Biochemist: A tryptophan sits amid acidic residues on the strands of our target, a DUF5348 domain-containing protein from Ruminococcus.

Its sequence is: MKNYEYNPDDHKFETLGEFKFYLSCGANVGFKYNGVEYGIEGHENKFEIWIYNERFLAEDITLEQTLDFEFDGVKLRDFITTDDVEIIERIM

The starting minibinder, 81 residues long, is: PSLFEIVYEILLRLAKKYLDEASFEWYKRILDRLRDSYNVAEARAESDPEFARKMRKRIARHLKKHIKFIARVIFRQLANQ

Predicted structure:
Amino acid sequence: MKNYEYNPDDHKFETLGEFKFYLSCGANVGFKYNGVEYGIEGHENKFEIWIYNERFLAEDITLEQTLDFEFDGVKLRDFITTDDVEIIERIM
Amino acid sequence: PSLFEIVYEILLRLAKKYLDEASFEWYKRILDRLRDSYNVAEARAESDPEFARKMRKRIARHLKKHIKFIARVIFRQLANQ
């Protein structure tokens, strides 16, 4: 039986529902999109977005605001489950 | 050693003891990414104190998640004995 807490393969999210559930549980997600590495972190149903180790892009936003946040002009909800993104880190 | 470095070593030691090899290597990679963030925050503290402040808050939240994760691993092993 797979234990999602020990995911040694940071595979992509298969559905938006899976991604939303993961974020709702307070997970950290690191991903690379169009050559830039980003992070999303949630706590207490608030989220922050950053360019990894460089600068913060958003903080104290809701889940829906997170899903609608634009990276290189494209909403997160529209690419996070596609092959256009590489998932670097997903931990709950 | 800093407080972060102390906690980092404790988490690694516990992870090595209680995770299988593949899971440990995955976990160490993620924990090492957090250490990189710590080093960046320390390096930028004087030139960009607001960034360093936000990063230290993020690091604290991540350490809490790491501690909870390791605790769950330990609890599961105790329950399976």

How do they meet?

Structural biologist: The binder lays helices 2 and 3 across those strands and the nearby loops. Every structure and binding outcome here is computed, with nothing measured.

Biochemist: What does R76E do, on binder helix 3?

Structural biologist: Predicted affinity falls. Arginine only grazes target Y6, and glutamate finds no lasting partner. Binder K65 also loses its hydrogen bond to target N28. A negative charge may be unwelcome near this acidic surface.

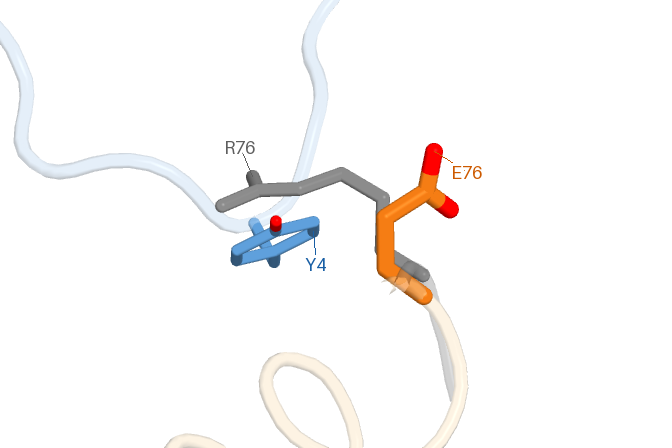
R76E near target Y4, with the old binder overlaid on the new pose, the old side chain gray, the new orange and the target blue. Throughout, dashed lines are the polar contacts of just the one model drawn; a bond that most other predictions lack is treated as absent in the text.

Biochemist: And L34F with D36E, on helix 2?

Structural biologist: The pair underperforms in silico. Both positions remain at the fringe of target Y52 and N53, so their contacts offer little explanation.

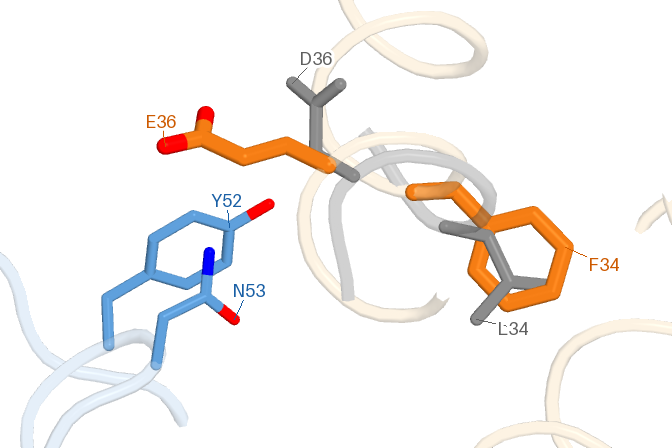
L34F and D36E beside target Y52 and N53.

Biochemist: How about K54Y with R76S, on helix 3?

Structural biologist: The modelled interaction gets much weaker. Tyrosine still rests on target F56 but cannot form lysine's salt bridge to target E59, while serine loses the faint touch on target Y6. Both mutations remove positive charge, and either could contribute.

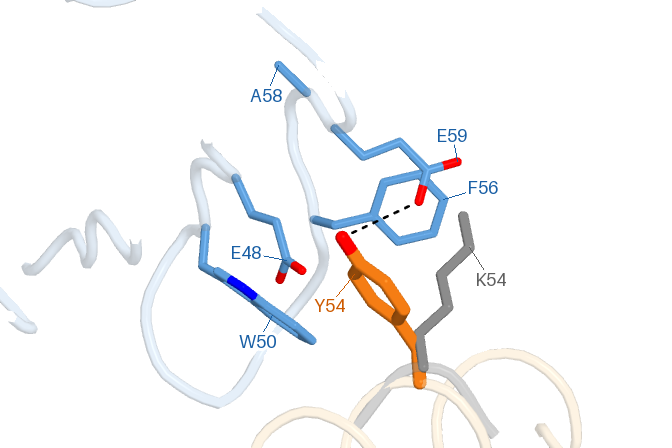
K54Y with target W50, F56 and E59.

Biochemist: What happens with F51W and K54L?

Structural biologist: Predicted affinity drops. Binder F51 lies along target N53, E54, R55 and F56, whereas tryptophan keeps only N53 and E54. Leucine holds on to target F56 without the E59 salt bridge. Poorer fit and lost charge are both plausible causes.

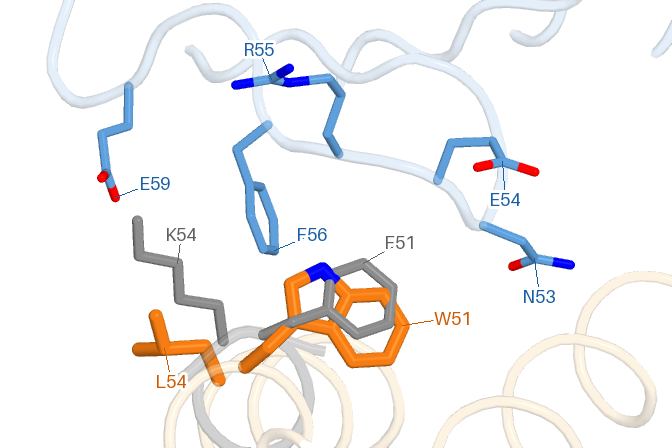
F51W and K54L along target N53 to F56 and E59.

Biochemist: Suppose K54F comes with R58M.

Structural biologist: That underperforms by a wide margin in silico. The new side chains still lean on target F56 and W50, respectively, but the salt bridges to E59 and E41 vanish, as does binder R61's bridge to E41. Nonpolar contact alone seems a poor substitute here.

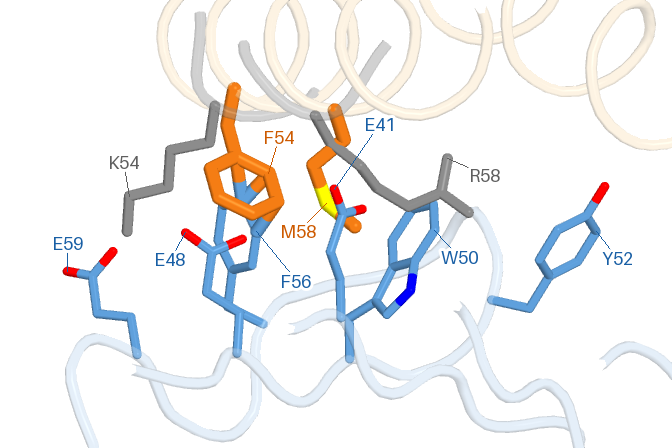
K54F and R58M with target E41, W50, F56 and E59.

Biochemist: And R76M by itself?

Structural biologist: The modelled interaction weakens. A glancing contact merely moves from target Y6 to E5. Since glutamate, serine and methionine here all accompany setbacks, arginine may offer longer-range attraction to the acidic target.

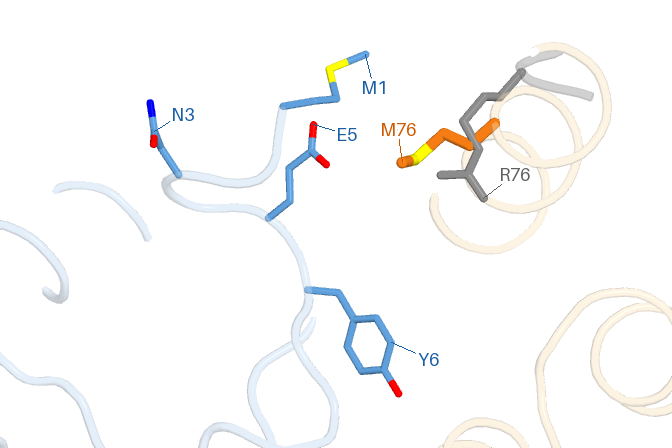
R76M near target E5 and Y6.

Biochemist: What about K54R with H62A, both on helix 3?

Structural biologist: Predicted affinity holds about level, so the starting sequence remains the working design. Arginine preserves both the contact with target F56 and the E59 salt bridge, consistent with a preference for positive charge. Alanine gives up histidine's hydrogen bonds to target N28 and E41, which may be dispensable.

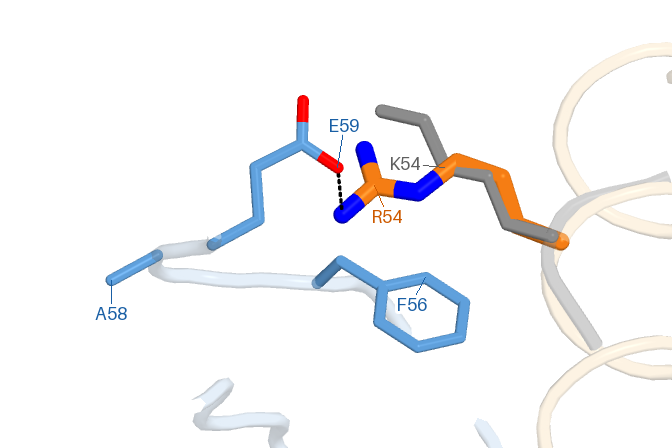
K54R beside target F56 and E59.

Biochemist: Where does M55Q, on the same helix, take us?

Structural biologist: Predicted affinity rises, and this becomes the working design. Methionine sits against target W50 and N53; glutamine hydrogen-bonds to N53 and touches F56. Binder R44 also gains a bond to the N53 backbone. An amide probably suits this polar spot because it can both donate and accept hydrogen bonds.

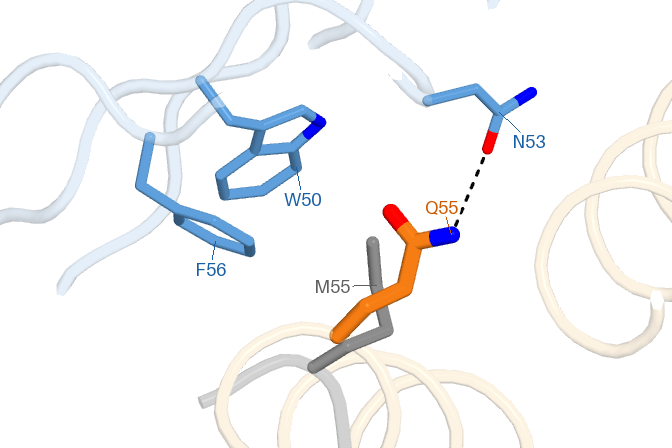
M55Q among target W50, N53 and F56.

Biochemist: From there, what does S37R do on helix 2?

Structural biologist: The modelled interaction becomes far weaker. Arginine reaches target W50 and Y52, but serine's hydrogen bond to target N53 disappears. So does the one from binder Q55, and binder F51 loses part of its footing. The long side chain probably crowds this region.

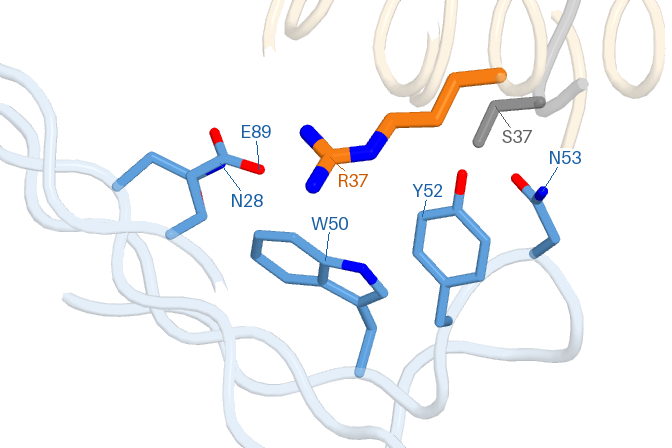
S37R with target W50, Y52 and N53.

Biochemist: And A22K on helix 2 with K57R on helix 3?

Structural biologist: This step roughly ties in silico and is not kept. Unlike alanine, lysine brushes target E5 and N7, while position 57 has no stable partner either way.

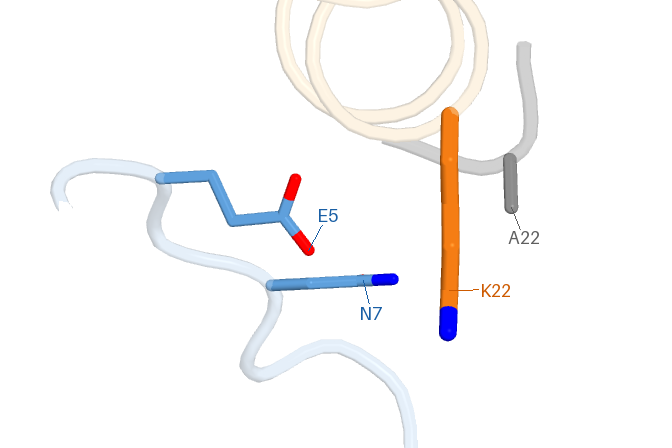
A22K near target E5 and N7.

Biochemist: What comes of Y18W, on helix 1?

Structural biologist: Predicted affinity is essentially unchanged. Neither ring engages the target consistently, and the tyrosine stays.

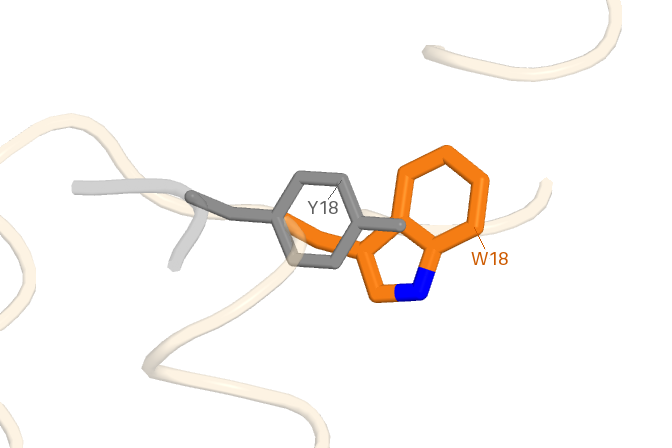
Y18W, with no target residue close enough to draw.

Biochemist: How does I30A, on helix 2, fare with K57R?

Structural biologist: The modelled interaction is about as strong as before, and neither mutation carries forward. Alanine nearly loses isoleucine's contact with target E89, and position 57 remains unengaged. That bulk at position 30 appears optional.

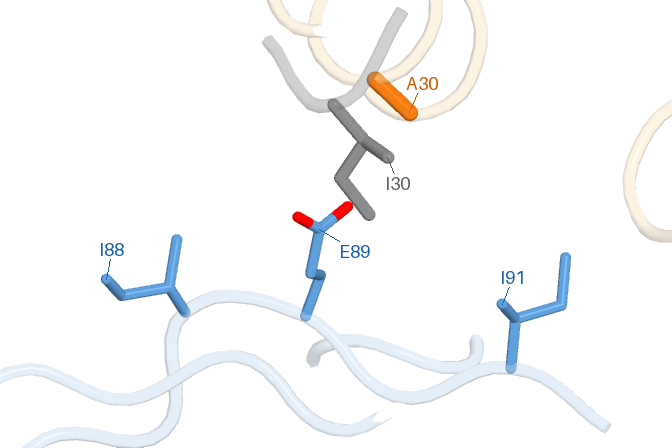
I30A opposite target I88, E89 and I91.

Biochemist: What about A22K with H62L?

Structural biologist: The pair outperforms the working design in silico, and both are kept alongside M55Q. Lysine just skims target P8. Leucine stays against target N28, giving up histidine's contact with W50 and hydrogen bond to E41. Binder R29 also gains a bond to the backbone of target I88. The earlier tie involving A22K points toward leucine as the cause, but no step isolates it.

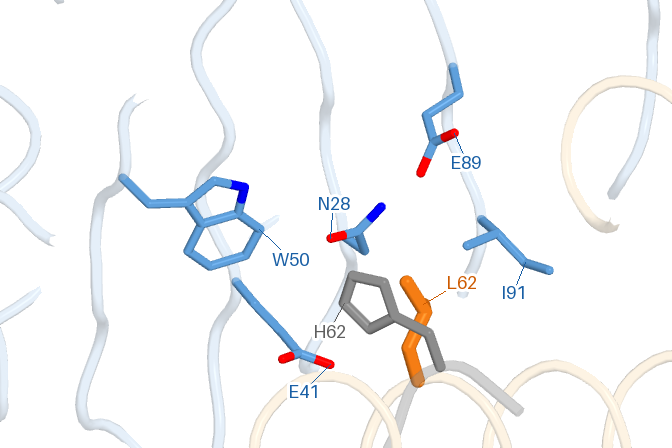
H62L with target N28, E41 and W50.

Biochemist: And H66M, one turn along helix 3?

Structural biologist: The modelled interaction gets stronger, so methionine joins the working design. It touches target I91 less than histidine does, but binder W26 and K65 now settle against that residue. Perhaps a flexible chain in place of a ring lets these neighbours fit better.

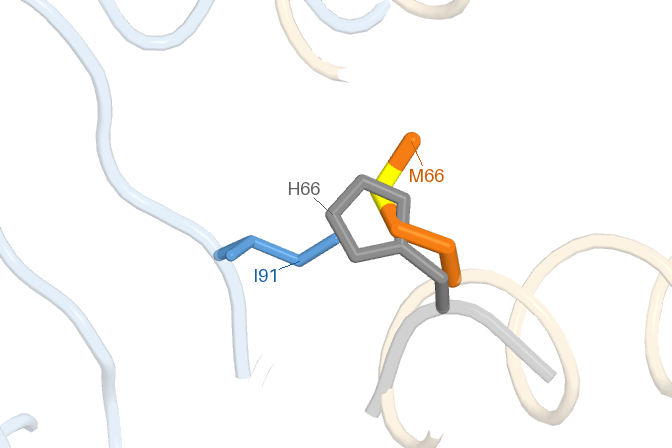
H66M beside target I91.

Biochemist: What does R33H do, on helix 2?

Structural biologist: Predicted affinity falls. Arginine forms salt bridges with target E37 and E89 while lying against Y52 and I88. Histidine still touches Y52 and hydrogen-bonds to E89, but both bridges go, presumably because it is shorter and mostly uncharged.

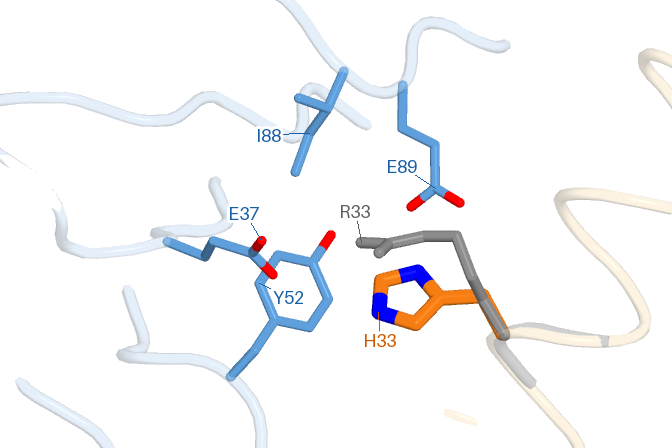
R33H among target E37, Y52, I88 and E89.

Biochemist: How about L62T with K65Q?

Structural biologist: Together they underperform in silico. Threonine replaces leucine's packing against target N28 with a hydrogen bond. Glutamine retains only target I91, losing lysine's salt bridge to E41, its bond to the G26 backbone and its contacts with A27, N28 and M92. Those losses are a plausible cause, though the mutations cannot be separated.

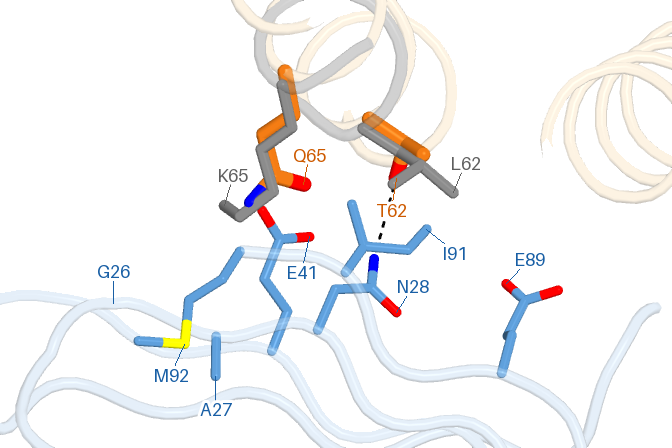
L62T and K65Q with target G26, N28, E41 and I91.

Biochemist: And R33W?

Structural biologist: Predicted affinity falls steeply. Tryptophan hydrogen-bonds to target Y52 and covers Y52, I88 and E89, yet it makes neither of arginine's salt bridges. Binder K65 loses its bridge to target E41 too. As with histidine, a ring apparently cannot replace the charge.

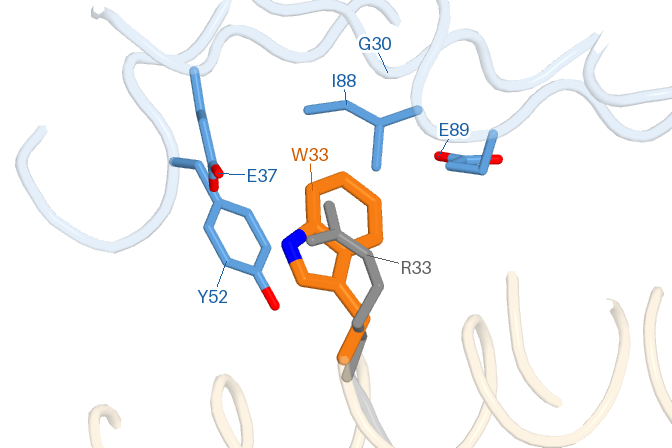
R33W among target E37, Y52, I88 and E89.

Biochemist: What happens with R72Q, on helix 3?

Structural biologist: The modelled strength hardly moves, and arginine stays. In this working design it only grazes target M92, so there seems little to lose when glutamine makes no lasting contact.

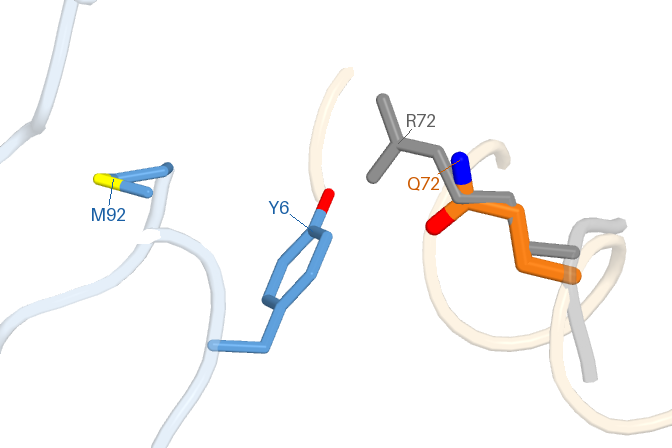
R72Q near target Y6 and M92.

Biochemist: And D36I, on helix 2?

Structural biologist: It performs about equally in silico and is not adopted. Aspartate skirts target Y52 and N53, and isoleucine only N53. Binder R33 loses its hold on target Y52 while binder R58 gains one, which may balance out.

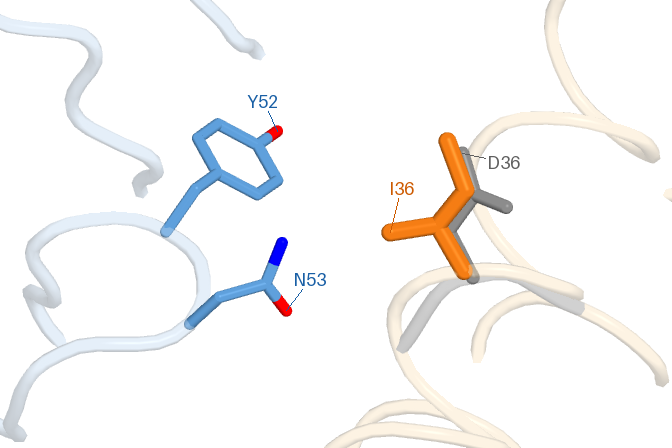
D36I beside target Y52 and N53.

Biochemist: Which design comes out best overall?

Structural biologist: The one carrying A22K, M55Q, H62L and H66M. Its predicted affinity is far above that of the starting design, and its interface is modelled with confidence.

Its sequence is: PSLFEIVYEILLRLAKKYLDEKSFEWYKRILDRLRDSYNVAEARAESDPEFARKQRKRIARLLKKMIKFIARVIFRQLANQ

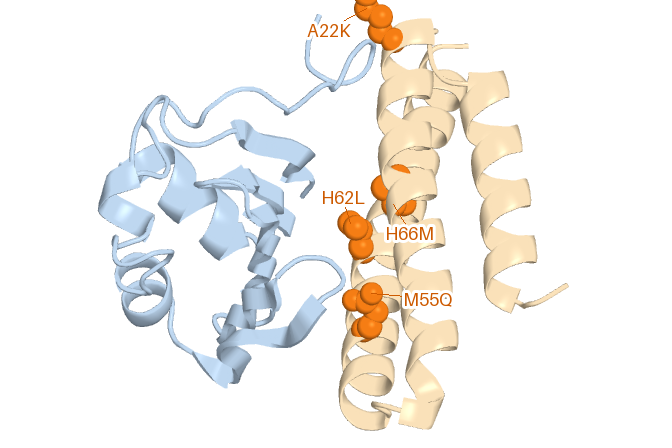
The whole final complex, with the target pale blue, the binder pale orange and the side chains that differ from the start as orange spheres.

Biochemist: So what does this target want from a binder?

Structural biologist: The predictions favor long, positive side chains facing its acidic residues. Binder R33 pairs with target E37 and E89, the clearest case, since single mutations test it. Lysine or arginine at binder position 54 pairs with target E59, and binder K65 with target E41. Binder R29 and R61 add bridges to target D10 and to E41 and E48, respectively, though neither is varied.

Around target N53, the models favor neutral hydrogen-bonding partners: a small serine at binder position 37 and glutamine at 55. Packing comes from binder F51 along target N53 to F56, binder R58 on target W50 and F56, and binder W26 on target P8 and I91. Methionine is preferred to histidine at binder position 66, and leucine probably is at 62.

They argue against rings at binder position 33, a long side chain at 37, and removing the charge at 76. Uncharged replacements at 54, 58 and 65 also look unfavorable, although that evidence comes only from paired mutations.